Substitutions in a helical minibinder against an Ig-like domain

The target was a bacterial Ig-like domain-containing protein from Thermoplasmata, and the sequence used may be a single domain of it. The site was a largely hydrophobic surface of strands and adjoining loops.

Target sequence: MIGIDDLPPSVKIISPKNGIYVKGKRIFPATMPIIIGDVTVEAEAKDNDTHITSVAFYFDEKFMKNDSMPPYTWLMNVNETGMHEIKVIAYDVATNSAIDMKKILIISAKK

Starting binder, 74 residues: MSAEEELERLEREAAELASTEVMMSLNEEEKRKLIDIGKRYYDAIDKGMPVEVFIRYIKELLDLLREVRRRLEQ

Predicted starting complex, target first:
């Protein structure tokens, strides 16, 4: 195998970015993602030599969604005010994996 | 200092004021104000408004965040 067994895929959470999101739109600057309402979480995953099989989305270590087709997205509508962590795991056809994580702040709009 | 430089500076200040403590402490009226400012800011982007409009909206955001911080210190 030409480097596939030794090379994990890459994955990155590309949304949400640092900033305040209101109704899914990033509108104000911030030093971390601050989410008021819903947001679509998006991951970018790629592998030079093989296909990405899927991307799994986790919220505070709890499995939320598996997406097998790009764009890899998860509509997050969690209503739990506080600091939370999004994790994504990308898998390739050679069963290698890669992880990315991002801390976010959620502010419940229905308090 | 140019208007663009002023906007960037105000944006940095707003980002620093939007701490976890301040944001978690928003009451319902303060949340509504924040959402309203956000809607007007986004609408201004869509309309291609000049930089001075964004400076005004960032200043409104700063005033709101400072008010929240003052309330927390009582």
């Amino acid at each position: 195998m030409i480097g596939i067994d030794d090379l994990p895929p890459s994955v990155k959470i590309i949304s949400p970015k640092n900033g305040i999101y209101v109704k899914g739109k990033r509108i104000f600057p911030a030093t971390m993602p601050i989410i008021i309402g819903d947001v679509t979480v998006e991951a970018e995953a790629k592998d030079n030599d093989t296909h990405i099989t899927s991307v799994a989305f986790y919220f505070d270590e709890k499995f939320m969604k598996n997406d097998s087709m790009p764009p890899y997205t998860w509509l997050m509508n969690v209503n739990e005010t506080g600091m939370h962590e999004i994790k994504v795991i990308a898998y390739d056809v050679a069963t290698n994996s890669a992880i990315d994580m991002k801390k976010i702040l959620i502010i419940s709009a229905k308090k | 200092m140019s208007a663009e430089e002023e906007l960037e500076r105000l944006e940095r200040e707003a980002a620093e004021l939007a701490s976890t403590e301040v944001m978690m402490s928003l009451n319902e009226e303060e949340k509504r104000k924040l959402i309203d400012i956000g809607k007007r800011y986004y609408d201004a982007i869509d309309k291609g408004m000049p930089v001075e409009v964004f400076i005004r909206y960032i200043k409104e955001l700063l005033d709101l965040l400072r008010e929240v911080r003052r309330r927390l210190e009582q």

All structures and binding outcomes here were estimated by computation, and none was measured. Each mutant was made from the best design so far, called the reference, and compared with it.

Mutant 1. Arginine in place of the binder's Met24 appeared to leave predicted affinity lower. Met24, in helix 2, had rested against the target's Gly82 and Leu105, whereas the mutant could not be placed on the target with confidence. A charged group probably suited this nonpolar spot poorly, though no reliable structure could confirm that. The starting design remained the reference.

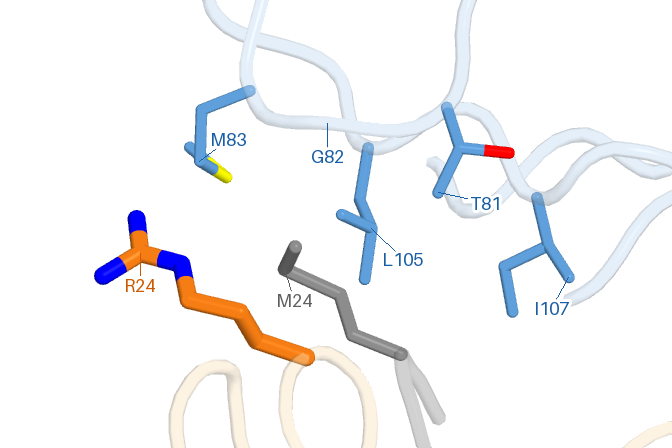
Arginine in place of Met24 near target Thr81, Gly82, Met83, Leu105 and Ile107, with the old side chain gray, the new one orange and the target's residues blue. Each close-up shows one of several predicted models, with close polar atoms joined by dashes; only those that persist from model to model count as bonds in the text.

Mutant 2. The variant with proline in place of Thr20, in helix 2, showed better predicted binding. Threonine had packed against the target's Met83, while proline only grazed Met32, Met83 and Leu105. The binder's Met23 gained the target's Ile20, and its Lys39 stopped packing against target Lys23. Proline's own contacts did not explain the gain, but its rigid ring may have helped position the helix. This became the reference.

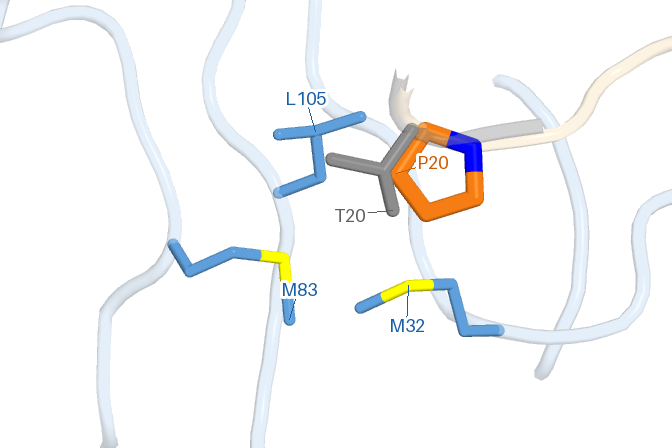
Proline in place of Thr20, with target Met32, Met83 and Leu105.

Mutant 3. Serine in place of Glu28, in helix 3, gave a binder predicted to be on par with the reference. Glutamate had brushed the target's Lys110, and serine formed a hydrogen bond to the backbone of Lys111. Binder Met23 and Lys39 also picked up target Ile107 and Lys23, respectively. A hydrogen bond at the target's exposed end may have been worth little in competition with water. Glu28 was kept.

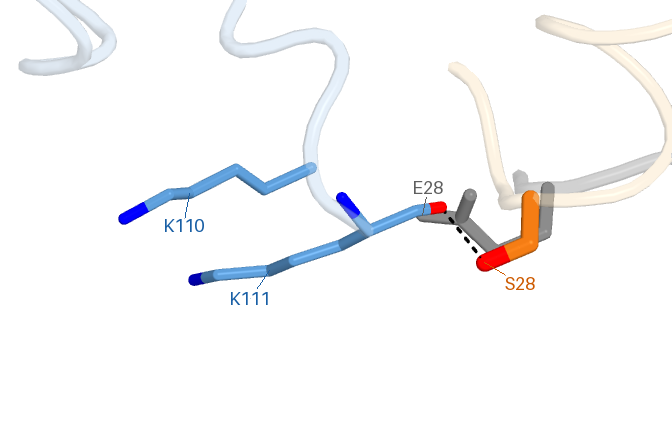
Serine in place of Glu28, with target Lys110 and Lys111.

Mutant 4. Phenylalanine in place of Leu34, arginine in place of Tyr42 and glycine in place of Leu61 together appeared to raise predicted affinity. In helix 3, Leu34 had packed on the target's Phe28 and Ile36; the new ring kept Phe28 and exchanged Ile36 for Ile20. Tyr42, in the same helix, had packed against and hydrogen-bonded to target Lys25, whereas arginine only skimmed Val22, Lys23 and Lys25. In helix 4, glycine gave up most of leucine's contact with Phe28. The binder's Ile37 and Tyr41 also left Phe28, while its Ala14 gained Phe28 and Pro29 and its Met23 gained Ile107. The pocket around the target's Phe28 seemed to have been rebuilt, but no single substitution could be credited. All three were carried forward.

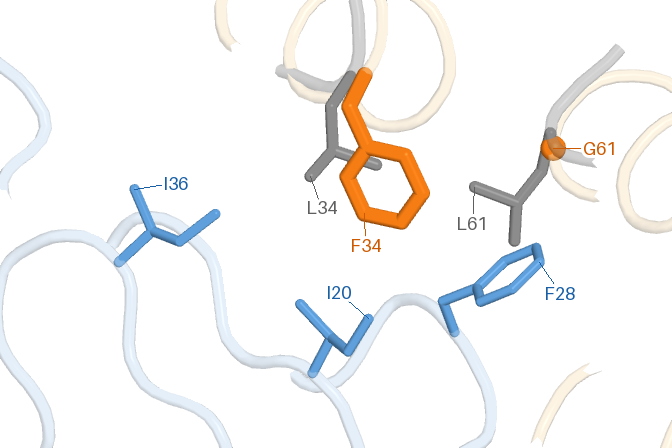
Phenylalanine in place of Leu34 and glycine in place of Leu61, with target Ile20, Phe28 and Ile36.

Mutant 5. With phenylalanine in place of Lys39, in helix 3, the design showed better predicted binding. The lysine had sat close to the target's Lys23, positive charge against positive charge. Phenylalanine packed on target Val22, Lys25 and Ile27, although binder Ile35 lost target Ile36. The gain plausibly came from removing the repulsion and covering nonpolar surface, including the hydrocarbon stem of Lys25. This became the reference.

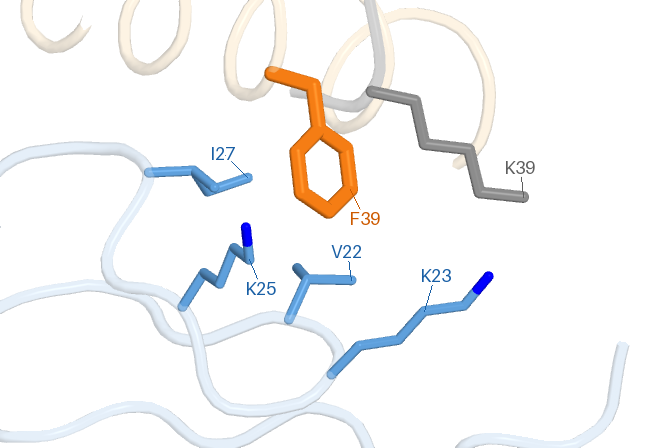
Phenylalanine in place of Lys39, with target Val22, Lys23, Lys25 and Ile27.

Mutant 6. Methionine in place of the binder's Leu26 was predicted to bind about as well as the reference. Neither side chain made a lasting contact with the target from this loop position, which probably explained the indifference. Leucine stayed.

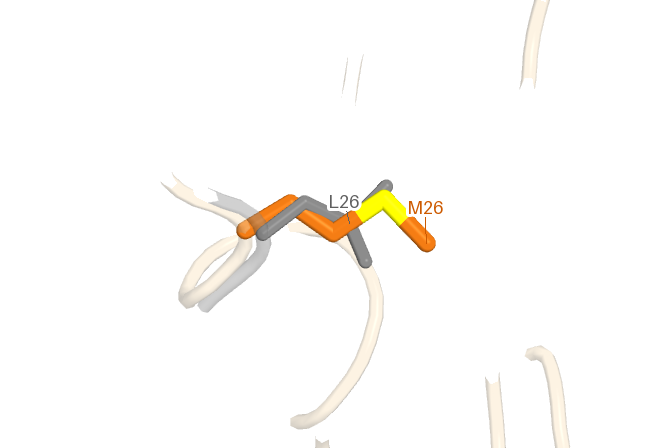
Methionine in place of Leu26, with no target residue near enough to draw.

Mutant 7. Methionine in place of Ala15, glutamate in place of Pro20 and methionine in place of Phe34 appeared to leave predicted affinity far lower. Ala15, in helix 1, had lain against the target's Pro29 and Ala30, and methionine extended to Thr31 as well. Pro20, which in this reference packed on target Met32 and Leu105, gave way to a charge against Met83 and Leu105. Met34 held target Phe28 but lost Ile20, while binder Met24 gained Gly82. Crowding, a charge on nonpolar surface and the missing ring could each have contributed. None of the three was kept.

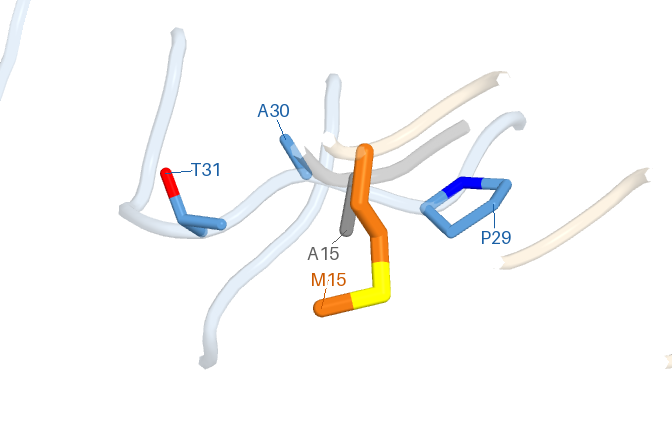
Methionine in place of Ala15, with target Pro29, Ala30 and Thr31.

Mutant 8. The variant carrying glutamine in place of Glu60 showed essentially unchanged predicted binding. This helix 4 position had no persistent contact with the target before or after, so its charge seemed to matter little. The reference stood.

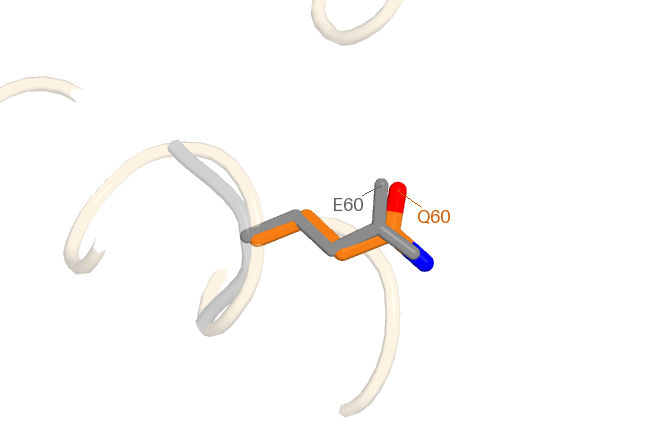
Glutamine in place of Glu60, with no target residue within drawing range.

Mutant 9. Phenylalanine in place of the binder's Met23, in helix 2, gave a far poorer predicted binder. Methionine had packed on the target's Ile20; the ring lay on Ile34, Leu105 and Ile107 instead, and the binder shifted on the target. Binder Met24, Lys31 and Phe34 gained target Gly82, Ile107 and Ile36, respectively, but Ala15 came away from Pro29 and Ala30, and Phe34 from Phe28. The rigid ring apparently could not fit where flexible methionine had, and the new contacts did not repay those lost. Met23 was retained.

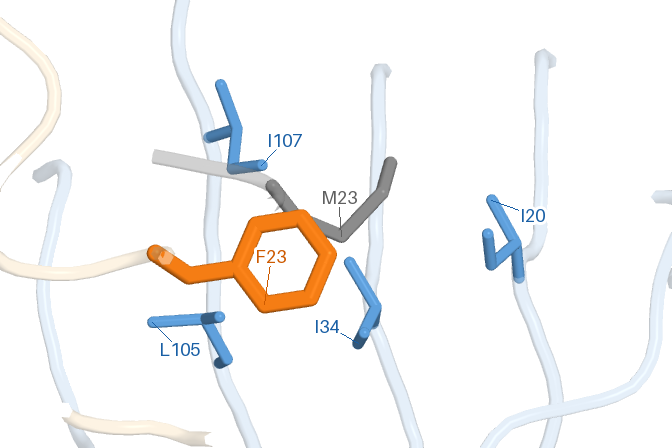
Phenylalanine in place of Met23, with target Ile20, Ile34, Leu105 and Ile107.

Mutant 10. Leucine in place of Ala15 appeared to lower predicted affinity. It kept the target's Pro29 and Ala30 and added Thr31. Binder Ile35 and Leu62 gained target Ile36 and Phe28, respectively, but Phe39 lost Lys25. The larger side chain may have pushed against the target loop and disturbed the fit farther away. Alanine was kept.

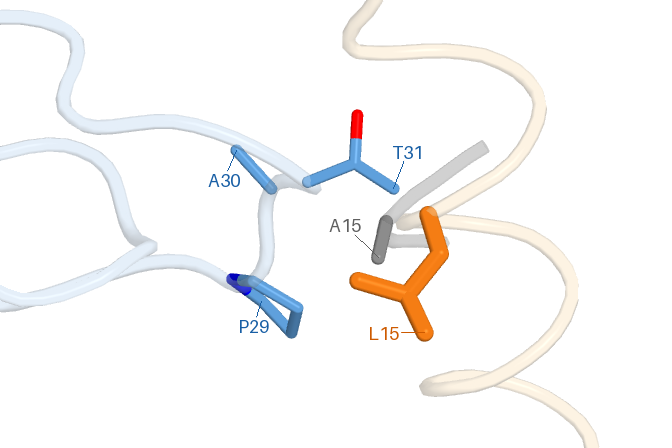
Leucine in place of Ala15, with target Pro29, Ala30 and Thr31.

Mutant 11. With lysine in place of Arg66, in helix 4, the design showed about the same predicted binding. The substitution preserved the charge, and neither residue engaged the target consistently. It was not adopted.

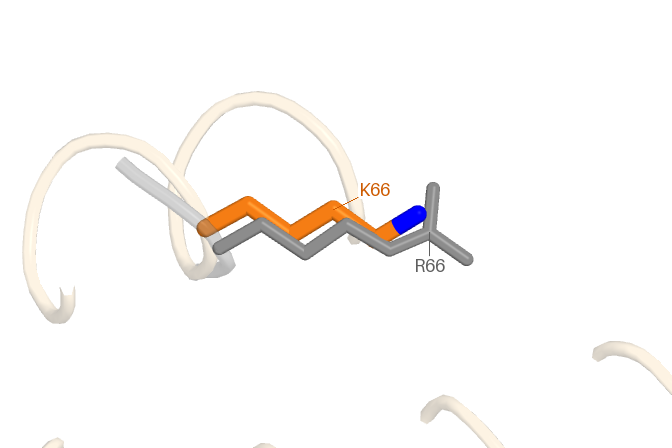
Lysine in place of Arg66, with no target residue close enough to show.

Mutant 12. Phenylalanine in place of Ala15, arginine in place of Met24 and tyrosine in place of Phe34 gave a binder predicted to be far poorer than the reference. Phe15 packed on the target's Thr31 but no longer on Pro29 or Ala30. Arg24 gave up methionine's packing on Leu105 and merely brushed Thr81, Gly82, Met83 and Ile107. Tyr34 kept target Ile20 and Phe28. The binder's Ile37 and Tyr41 replaced its Ala14 and Leu65 against Phe28, and Phe39 lost Lys25. Arg24 had already fared poorly alone, but the blame here could not be apportioned. All three were dropped.

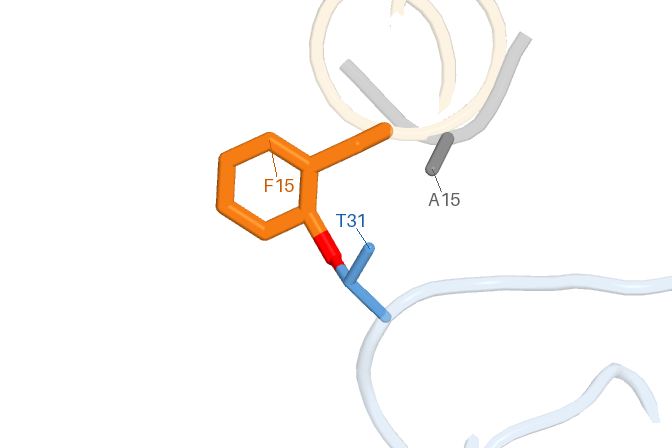
Phenylalanine in place of Ala15, with target Thr31 and the old binder laid onto the new pose.

Mutant 13. Isoleucine in place of Ala15, leucine in place of Phe39 and methionine in place of Leu65 appeared to leave predicted affinity much lower. Ile15 added the target's Thr31 to Pro29 and Ala30. Leu39 packed on target Lys23, abandoning Val22, Lys25 and Ile27, and Met65, in helix 4, kept only a glancing contact with Phe28. Binder Arg42 lost a hydrogen bond that it made to the backbone of target Arg26 in the reference. New contacts from binder Met24, Lys31 and Phe34 evidently did not compensate. Several parts of the interface seemed to loosen at once, with no one cause isolated, and the reference was retained.

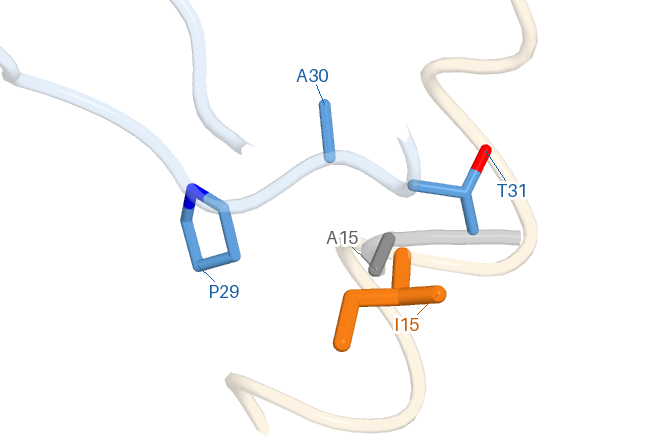
Isoleucine in place of Ala15, with target Pro29, Ala30 and Thr31.

Mutant 14. The variant with lysine in place of Ala15 showed poorer predicted binding. Lysine also spanned the target's Pro29, Ala30 and Thr31. Binder Ile35 gained target Ile36, but Phe39 lost Lys25 and Ile58 lost Pro29. Since uncharged leucine had also lowered the prediction, size seemed a likelier cause than charge. Lysine was not kept.

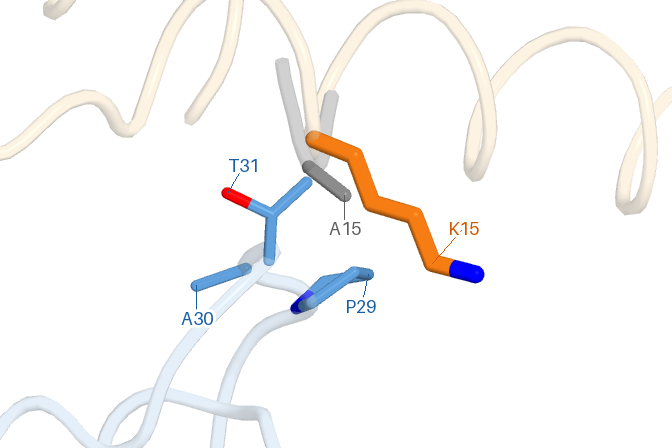
Lysine in place of Ala15, with target Pro29, Ala30 and Thr31.

Mutant 15. Phenylalanine in place of Ala15, on its own, gave a far poorer predicted binder. The ring lay on the target's Pro29, Ala30 and Thr31, but binder Glu11 and Ile58 lost Pro29, and Leu65 lost Phe28. It probably acted as a wedge, holding helices 1 and 4 off the target. This substitution alone thus sufficed for a large loss, and may have accounted for much of that in mutant 12. Alanine stayed.

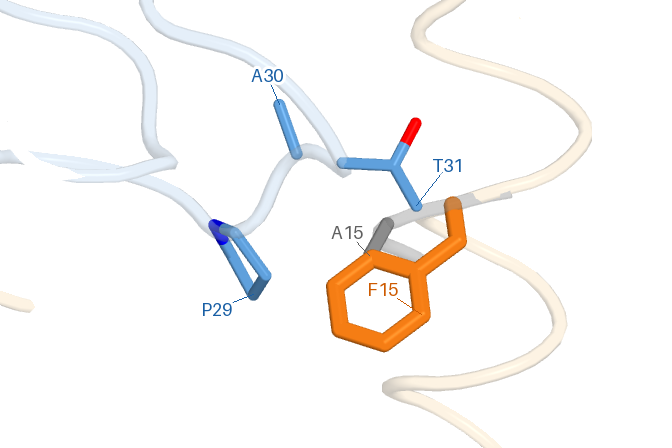
Phenylalanine in place of Ala15, with target Pro29, Ala30 and Thr31.

Mutant 16. Valine in place of the binder's Ala18 appeared to reduce predicted affinity. From its loop, alanine had lightly touched the target's Ile20, Pro29, Ala30 and Ile34, while valine packed on Ile20, Phe28 and Ala30. Binder Met24 and Tyr41 gained target Gly82 and Phe28, respectively. However, Ala14 lost Phe28, and Ala15 moved from Pro29 and Ala30 to Thr31. The added bulk seemed to displace helix 1, and valine was not adopted.

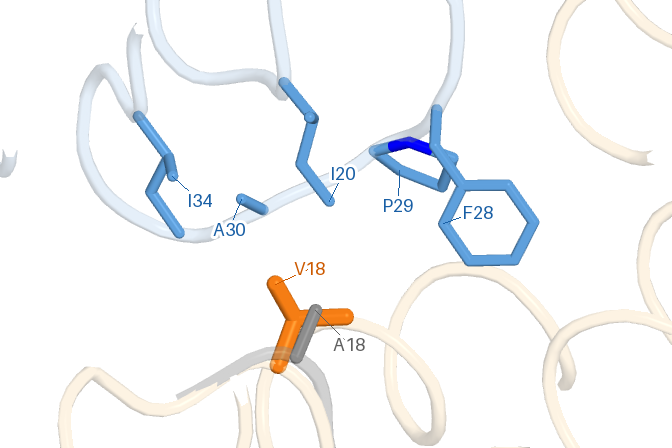
Valine in place of Ala18, with target Ile20, Phe28, Pro29, Ala30 and Ile34.

The best design overall was mutant 5, which differed from the start by Pro20, Phe34, Phe39, Arg42 and Gly61. It was predicted to bind far better than the starting design, and its interface was modelled with confidence.

Final binder: MSAEEELERLEREAAELASPEVMMSLNEEEKRKFIDIGFRYRDAIDKGMPVEVFIRYIKEGLDLLREVRRRLEQ

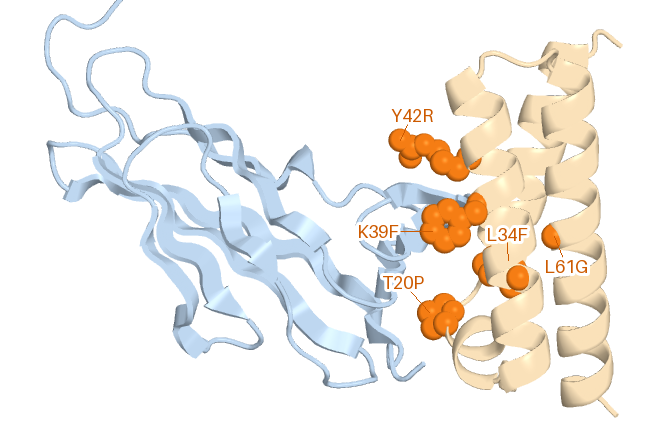
The whole final complex, with the target pale blue, the binder pale orange and the side chains that differ from the start as orange spheres.

The predictions favored a close, nonpolar fit around the target's Phe28, Pro29 and Ala30. Binder Ala14, Phe34, Ile58 and Leu65 surrounded Phe28, while Glu11, Ala14, Ala15 and Ile58 met Pro29. Positions 15 and 18 did best as alanine: every larger residue tried there was predicted to weaken binding, alone or in combination, even when it made more contacts itself.

Toward the target's Ile20, Met32 and Leu105, the predictions favored proline at binder position 20 and flexible methionines at 23 and 24. Along target Val22, Lys25 and Ile27, they favored an aromatic ring at 39, with Ile35 also on Val22 and Arg42 packing on Ile27 and hydrogen-bonding to the Arg26 backbone. Phe34, Arg42 and Gly61 were supported only as a set, and the substitutions tried at 26, 28, 60 and 66 made little predicted difference. The features to avoid were bulk at 15 and 18, a phenyl ring at 23, arginine at 24 and a positive charge at 39 beside the target's Lys23.